Student: The target is an archaeal Trm112 family protein: MCKLKYRLMDILACPMCRNFPLRLIVFSRDSRYSVKETMRCELYCSYHDGLIEQLKETNCKECYSFEITDGLLICQRCGRWYAIIDEIPIMLPDNFRDRKREREFVERWGDKIPPEILKTLSME

The starting antibody Fv is: VH: QVQLQQSRAELARPGASVKMSCKASGYEDEAYMMQWVKQRPGQALEWIGYIWLNIDMKKNNQKFKDKATLTADKSSSTAYMQLSSLTSDDSAVYYCARYAPDKSYWGQGTTLTVSS VL: DIVLTQSPAILSVTPGDSVSLSCRASQSIRNFLHWYQQRSHESPRLLITYTSTLASGIPSRFSGNGSGTDFTLNINSVETEDFGMYFCQQTYKVPRTFGGGTKLEIK

This is the structural model for those sequences.
């Protein structure tokens, strides 16, 4: 029902340290038809990976044509990461994290997982 | 350029054990998943399991849980597979493989022959 | 375990023909399907990853499509170097099973 767009990253912050923006890595996305209406991001454009104030142009029609299905969100301040699974960002505080789900996610996407994320798993 | 170099062909008797290796070179990564695959002559590929070289994650195909033991040595970038209680069904070529974002790297294969 | 069924088992063609190879999963694996080529006496080589993404260095005559349970590898205008075995693999769940293979051979 709810389709995950790049623009959502303009309002997401780390649930633990509140750092913004989060680094987005897209593992899988769907393409859609042309879009009729778009909304430019206010602070951070995750599609172009830049602050709005520093970008000359944004291709919001192209950006809105994608729906993110799976990926990774990384807090660059504290190093925590959060999976995107089937269009849902799993933005849980530490005490609610599901280690089994996280290991299954890493196992499933293994070849796409950045090495720095794997280090955080080994430090447990 | 990433390369996976596997150990030499093995000849073994039924009931013995063998340990083969897969050494990675040309890598800059600190961690990666190494997979092991079996292929009997003229047959399909069989997935044996995986091991991550520097995190505590490994898993065997249930079919191989008592047959294959996966280990790794991070300091030498080498993965190992030990096959135990060998039978003629274990005669095959064994591959190690690692994935990168848009390609995979495969070792040259280690041939195991089990004969009485 | 997720079973991958490849068809046909053997496909005999003349260079220049275009062909499609099928891989069917026993349950949905979303887009977690990868295609490999294996020439005689060689290690497998990745052709297509995640259903439709062409692997680095693979000619564009190879393409993949499908989703869920039904997947296809397409080879447009087969070349003599394309003969050999083709395998699909799923990485949705452990064990990361392979299909039985399709042999592409010269007619």
């Amino acid at each position: 029902m709810c389709k995950l767009k790049y623009r959502l990253m303009d309002i997401l912050a780390c649930p633990m340290c509140r750092n913004f923006p989060l680094r987005l890595i897209v593992f899988s996305r769907d393409s859609r038809y042309s879009v009729k209406e778009t909304m430019r991001c206010e602070l951070y454009c995750s599609y172009h990976d830049g602050l709005i104030e520093q970008l000359k142009e944004t291709n919001c029609k192209e950006c809105y044509s994608f729906e993110i299905t799976d990926g990774l969100l990384i807090c660059q301040r504290c190093g925590r990461w959060y999976a995107i699974i089937d269009e849902i960002p799993i933005m849980l505080p530490d005490n609610f994290r599901d280690r089994k789900r996280e290991r299954e996610f890493v196992e499933r996407w293994g070849d796409k997982i950045p090495p720095e994320i794997l280090k955080t798993l080994s430090m447990e | 350029q990433v390369q996976l170099q596997q150990s030499r062909a093995e000849l073994a008797r039924p009931g013995a054990s063998v340990k083969m290796s897969c050494k990675a070179s040309g890598y800059e990564d600190e961690a990666y998943m190494m997979q092991w695959v079996k292929q009997r002559p003229g047959q399909a590929l069989e997935w044996i399991g995986y091991i991550w070289l520097n995190i505590d994650m490994k898993k065997n195909n249930q079919k191989f849980k008592d047959k294959a033991t996966l280990t790794a040595d991070k300091s030498s970038s080498t993965a190992y597979m030990q096959l135990s209680s060998l039978t003629s069904d274990d005669s095959a070529v064994y591959y190690c493989a690692r994935y990168a974002p848009d390609k995979s790297y495969w070792g040259q294969g280690t041939t195991l022959t089990v004969s009485s | 375990d997720i079973v991958l069924t490849q068809s046909p088992a053997i496909l005999s063609v003349t260079p220049g023909d275009s062909v499609s190879l099928s891989c069917r999963a026993s349950q949905s694996i979303r887009n977690f399907l990868h295609w490999y080529q294996q020439r005689s006496h060689e290690s497998p080589r990745l052709l297509i990853t995640y259903t439709s993404t062409l692997a680095s260095g693979i000619p564009s005559r190879f393409s993949g499509n499908g989703s869920g349970t039904d997947f296809t590898l397409n080879i447009n205008s087969v070349e003599t170097e394309d003969f050999g075995m083709y395998f699909c693999q799923q990485t949705y769940k452990v064990p990361r099973t392979f299909g039985g293979g399709t042999k592409l051979e010269i007619k």

Every structure and every effect on binding discussed here is computed, not measured.

Tutor: Which changes come first?

Student: L:R30G and L:Y92L, numbering sequentially along each chain, with H: for heavy, L: for light and no prefix for the target.

Tutor: The pair is predicted to destabilize the complex greatly, so the start remains the running best. L:R30, in CDR-L1, forms a salt bridge with D70, while L:Y92, in CDR-L3, rests against R108 and hydrogen-bonds to it through the backbone. Glycine removes the charge and leucine the aromatic ring, but with no reliable model of the variant, either could be responsible.

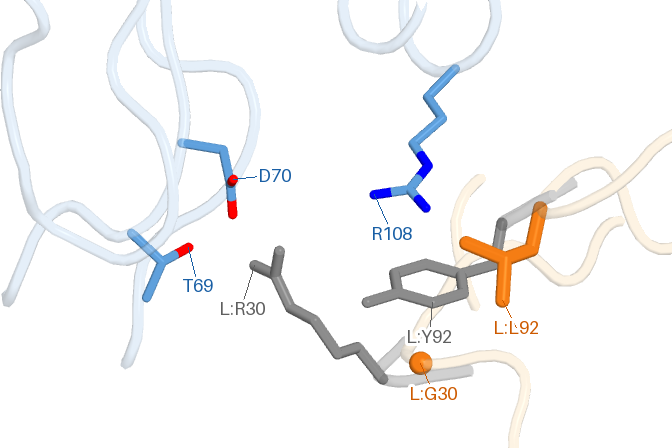
L:Y92L and L:R30G near T69, D70 and R108, with old side chains gray, new ones orange and target residues blue. Only one of the repeated predictions is pictured each time, with dashes for its possible hydrogen bonds; the text counts only contacts that most of the models share.

Student: What about H:P101V with L:Y50W?

Tutor: They score level with the running best and are not kept. In CDR-L2, tryptophan preserves the tyrosine's contact with W109 and K112 but loses its hydrogen bond to D111. The pose shifts, and D111 gains a backbone-to-backbone hydrogen bond with H:V101 and a salt bridge with L:R96, which may compensate.

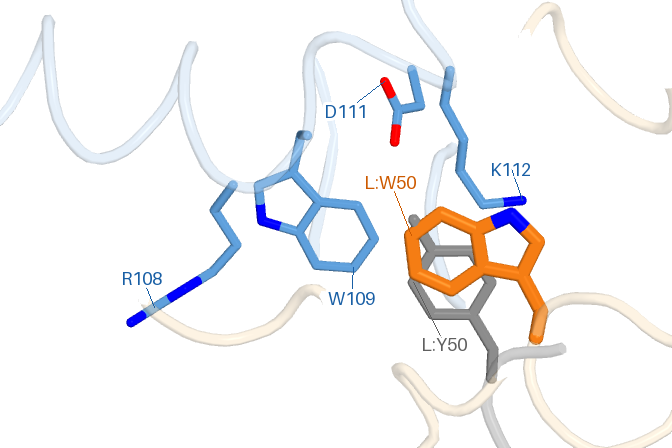
L:Y50W beside R108, W109, D111 and K112.

Student: And L:R30Q with L:Y92L?

Tutor: These are expected to hurt badly and are dropped. No dependable binding mode emerges. Glutamine is long and polar, but it cannot form arginine's salt bridge with D70. The ring at L:92 is gone again too, so the cause remains ambiguous.

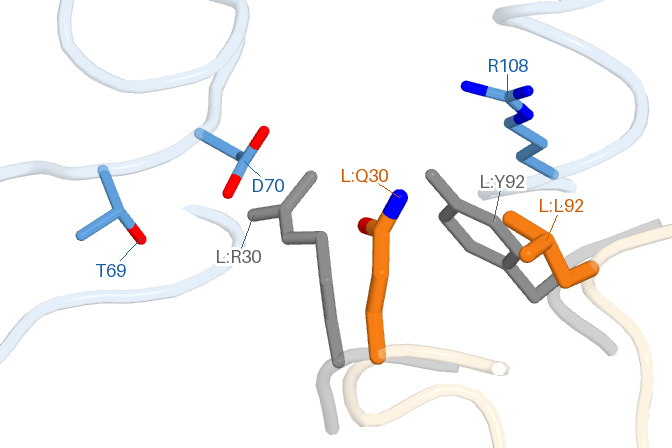
L:Y92L and L:R30Q with T69, D70 and R108.

Student: How do H:Y99R and L:Y50L fare?

Tutor: Predicted stability hardly moves, and the running best stands. In CDR-H3, arginine lies against D111 as tyrosine did. L:L50 still touches W109 but gives up K112 and the hydrogen bond to D111. New contacts elsewhere, H:A31 with P115 and a salt bridge from L:R30 to D86, may offset that.

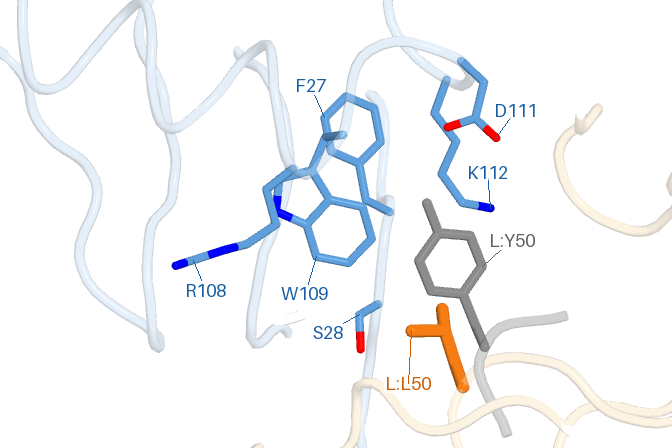
L:Y50L near W109, D111 and K112.

Student: Next is H:I55N with L:Y92Q.

Tutor: That scores far below the running best and is discarded. H:I55, in CDR-H2, sits against L118 and S122, and a small amide is probably a poor partner for the greasy leucine. Glutamine also removes the ring beside R108. The variant cannot be placed reliably, so both explanations are inferences.

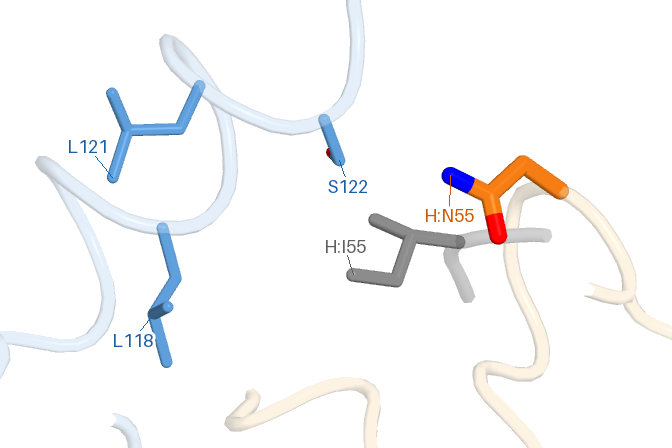
H:I55N next to L118, L121 and S122.

Student: What happens with H:A100H and L:F32N?

Tutor: Together they are predicted to stabilize the complex, giving a new running best. L:F32 touched R108 and W109, whereas the smaller asparagine leans only on W109. H:A100 grazed D111, and histidine finds no lasting partner. Elsewhere, L:R30 adds a salt bridge to D86 and H:I55 leaves L118. The new bridge may contribute, but the contacts don't clearly explain the gain.

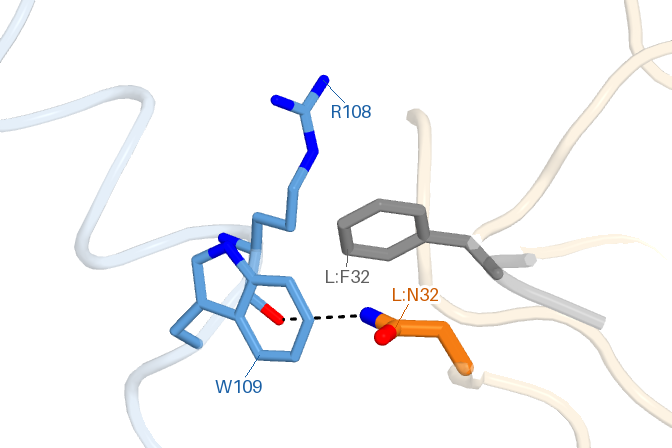
L:F32N beside R108 and W109.

Student: Then H:Y32F and L:K93R?

Tutor: They are expected neither to help nor to hurt, and are left behind. H:32, in CDR-H1, has no steady hold on the target with either ring. Arginine at L:93 brings a positive charge close to the likewise positive R108, with no evident net cost.

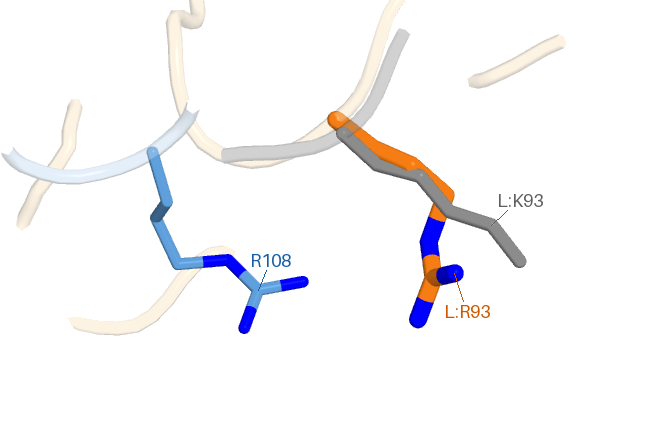
L:K93R near R108.

Student: How about H:A31L with H:N54H?

Tutor: This variant scores below the running best, which stays. H:A31 brushed L118 and H:N54 brushed S122, but neither larger replacement settles against the target. H:M57 also loses V106. The extra bulk seems to buy nothing in this setting.

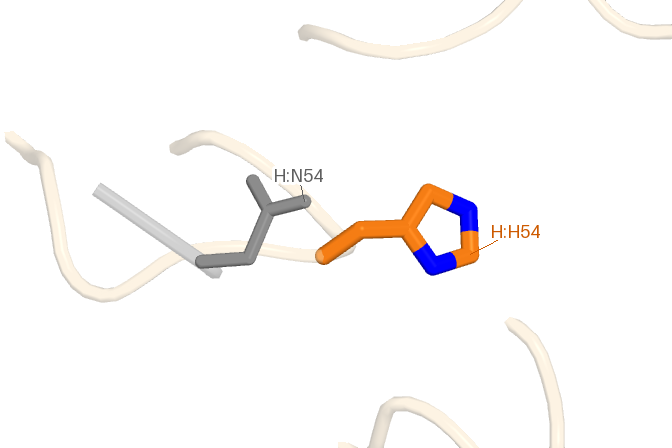
H:N54H, with no target residue near enough to draw.

Student: Suppose H:Y32F, H:N54H and H:I55F come together.

Tutor: The trio is expected to help and becomes the running best. Where isoleucine touched only S122, H:F55 spreads across V106, L118, L121 and M123, a hydrophobic patch suited to a broad ring. H:H54 now hydrogen-bonds to the backbone of L118 and L121 and touches K119, while H:F32 meets P115 and L118. In addition, H:W52 reaches V106, H:P101 reaches P115, and L:R96 forms a salt bridge with D111.

Student: Why do H:F32 and H:H54 make contacts they lacked before?

Tutor: Perhaps H:F55 seats the heavy-chain loops differently, though no variant tests it alone.

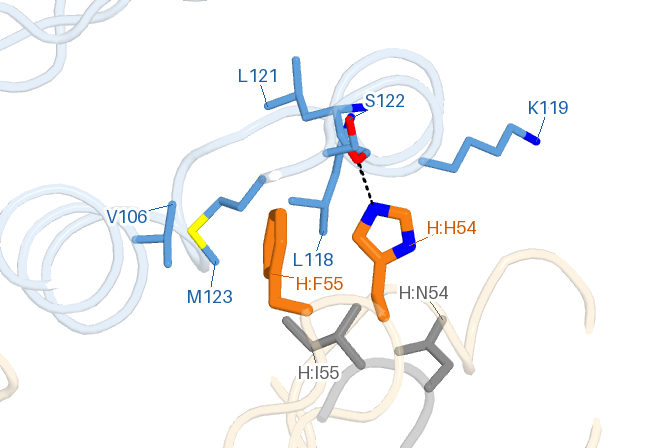
H:I55F and H:N54H among V106, L118, K119, L121, S122 and M123.

Student: What do L:N32Y and L:Y92D do?

Tutor: A large destabilization is predicted, with no trustworthy pose, so neither is kept. Tyrosine returns bulk to the spot where asparagine touched W109. Aspartate might seem a good partner for R108, but it removes the ring lying against that residue. Every round that replaces L:Y92 fares very poorly, which suggests the ring matters, although another change always accompanies it.

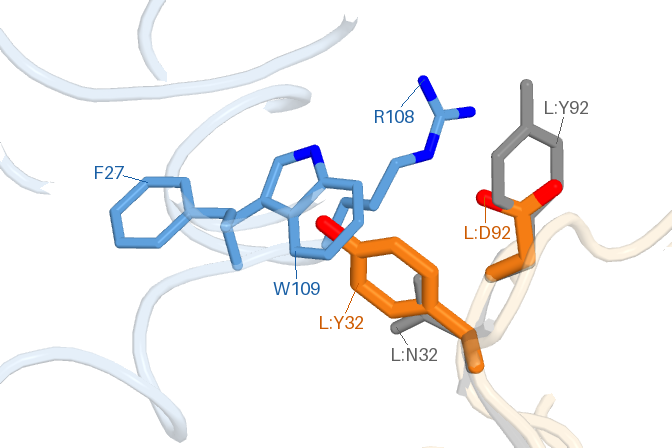
L:N32Y and L:Y92D laid onto the earlier pose, near F27, R108 and W109.

Student: And H:F55M with L:R30I?

Tutor: They score far below the running best and are dropped. Methionine retains L118 and M123 but loses V106 and L121. Nearby, H:H54 loses its hydrogen bonds to the target backbone and H:F32 leaves L118, as though the ring had supported its neighbors. Isoleucine at L:30 trades the salt bridges with D70 and D86 for contact with W109. Either set of losses could account for the fall.

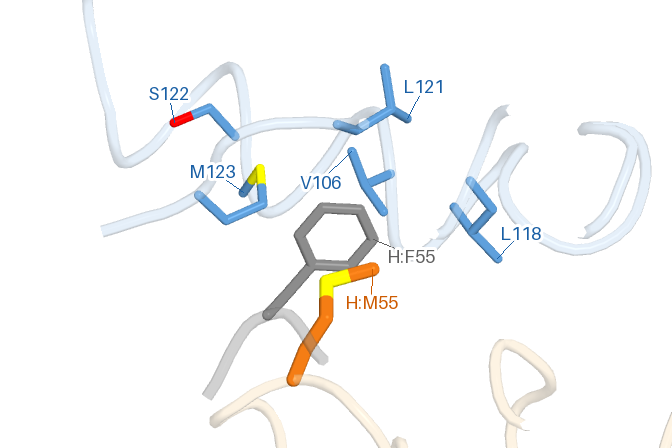
H:F55M with V106, L118, L121, S122 and M123.

Student: Now H:F55R and L:R96Y.

Tutor: Expect these to hurt greatly; the running best holds. Arginine would put a charge into the hydrophobic patch around L118. Tyrosine at L:96, in CDR-L3, removes the arginine that hydrogen-bonds to the E107 backbone and pairs with D111. Both look like chemical mismatches, but the modelled placement is too uncertain to confirm either.

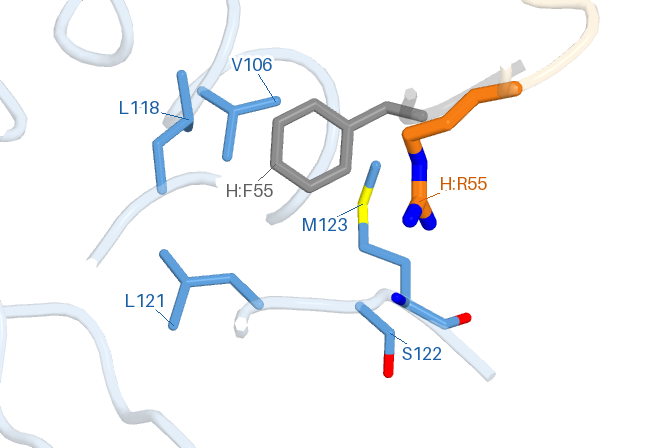
H:F55R laid onto the earlier pose, near V106, L118, L121 and M123.

Student: What about H:A31L with L:N31I?

Tutor: The pair is predicted to stabilize the complex and is carried forward. In the running best, H:A31 touches L118 and K119; leucine adds P115, and H:H54 also closes against L118. L:N31 hydrogen-bonded to the F27 backbone and touched W109; isoleucine gives up the bond, keeps W109 and adds S28. Broader nonpolar contact plausibly explains the gain. H:A31L found no steady partner in an earlier round, so its value appears to depend on its neighbors.

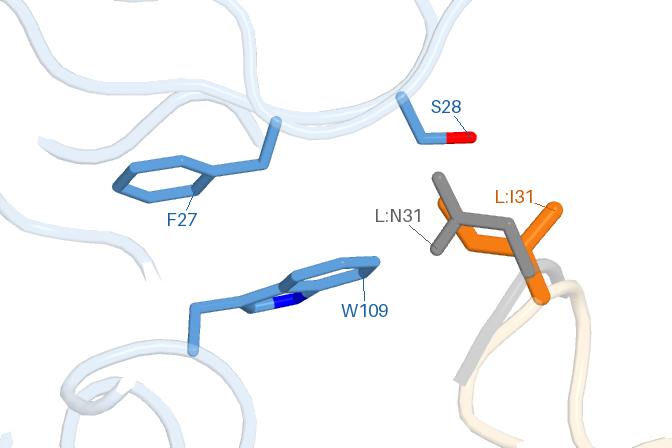
L:N31I beside F27, S28 and W109.

Student: How do H:M33P and H:Y99H compare?

Tutor: They score about even with the running best and are not adopted. H:M33 had no stable contact, and proline only skims D111. Histidine at H:99 touches D111 more lightly than tyrosine did, and H:W52 loses G110. Those contacts seem to carry little weight.

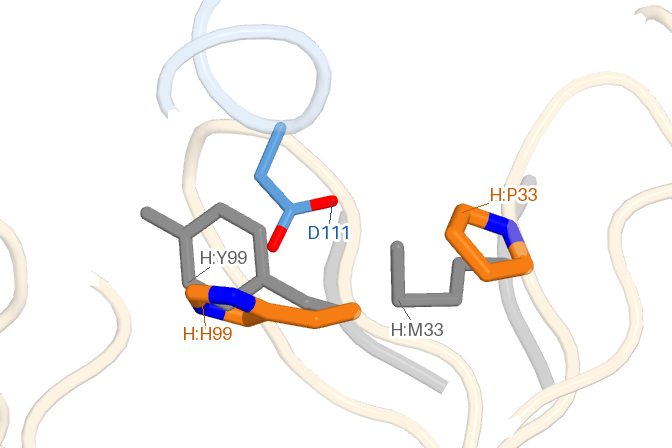
H:Y99H and H:M33P near D111.

Student: And H:Y99H with L:L54R?

Tutor: No real change in stability is predicted, so the running best stays. This time histidine both rests against D111 and hydrogen-bonds to it, while L:54 has no steady target contact before or after. An added hydrogen bond need not pay, perhaps because water already satisfies the aspartate.

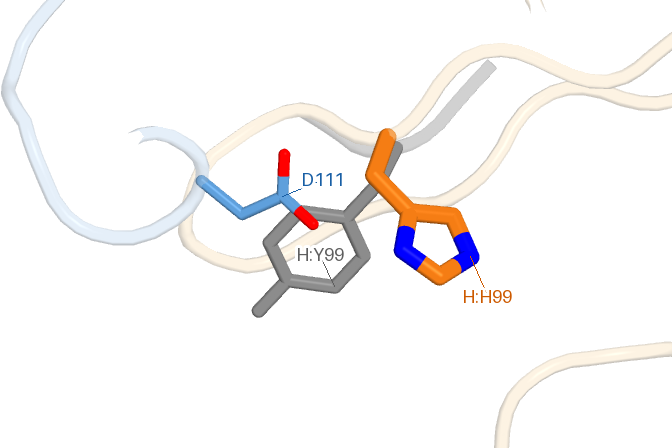
H:Y99H next to D111.

Student: What of L:N32S with L:T91D?

Tutor: These are expected to hurt severely and are set aside. In the running best, L:N32 hydrogen-bonds to the R108 backbone and touches W109, which the shorter serine may fail to reach. L:T91 lightly contacts E107 and R108, so aspartate could bring its negative charge near that of E107. Without a credible pose, the two effects cannot be separated.

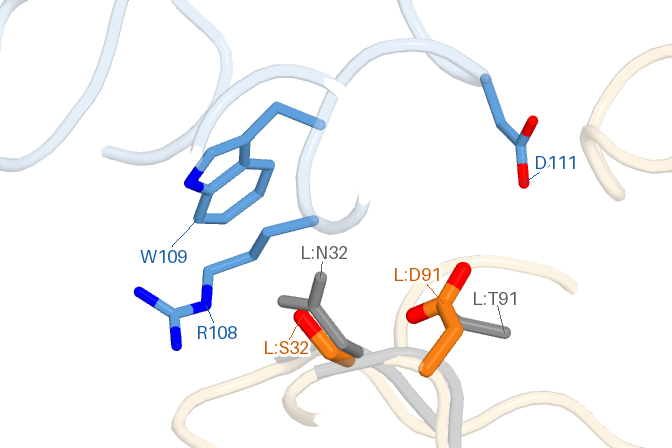
L:N32S and L:T91D laid onto the earlier pose, near R108, W109 and D111.

Student: Then H:Y99R and L:I31R?

Tutor: The variant scores much the same as the running best and does not replace it. H:R99 lies against D111 like the tyrosine, while L:R31 lets go of S28 and W109. That the loss costs so little hints that L:I31 is not essential.

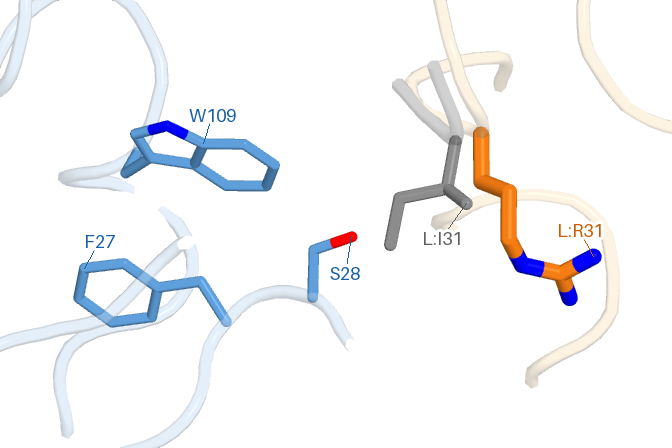
L:I31R near F27, S28 and W109.

Student: Which design is best overall?

Tutor: The one carrying H:A31L, H:Y32F, H:N54H, H:I55F, H:A100H, L:N31I and L:F32N. It scores far above the start, with a confidently predicted interface: VH: QVQLQQSRAELARPGASVKMSCKASGYEDELFMMQWVKQRPGQALEWIGYIWLHFDMKKNNQKFKDKATLTADKSSSTAYMQLSSLTSDDSAVYYCARYHPDKSYWGQGTTLTVSS VL: DIVLTQSPAILSVTPGDSVSLSCRASQSIRINLHWYQQRSHESPRLLITYTSTLASGIPSRFSGNGSGTDFTLNINSVETEDFGMYFCQQTYKVPRTFGGGTKLEIK

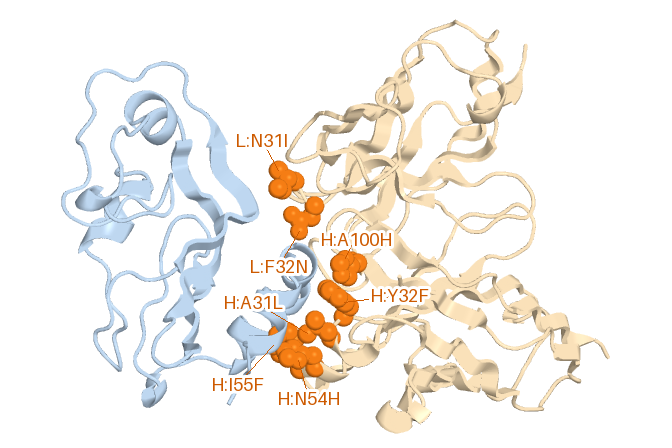
The whole final complex, with the target pale blue, the binder pale orange and side chains that differ from the start as orange spheres.

Student: So what does this target want from a binder?

Tutor: The predictions favor broad hydrophobic cover of V106, P115, L118, L121 and M123, supplied by aromatics at H:32, H:52 and H:55 and leucine at H:31. Histidine at H:54 bonds to the target backbone alongside, and H:M57 covers R103, V106 and E107.

They also favor positive partners for the acidic residues: L:R30 for D70 and D86, L:R96 for D111, and H:K59 for E107, which also hydrogen-bonds with H:Y50. Around R108 and W109, they favor tyrosine at L:92 and asparagine at L:32. H:99, L:31 and L:50 appear more tolerant.

The changes to avoid are replacing L:Y92, removing the charge at L:30 or L:96, putting a polar or flexible side chain at H:55, and introducing aspartate at L:91. Each appeared only alongside another change, so these warnings are inferences from predicted combinations.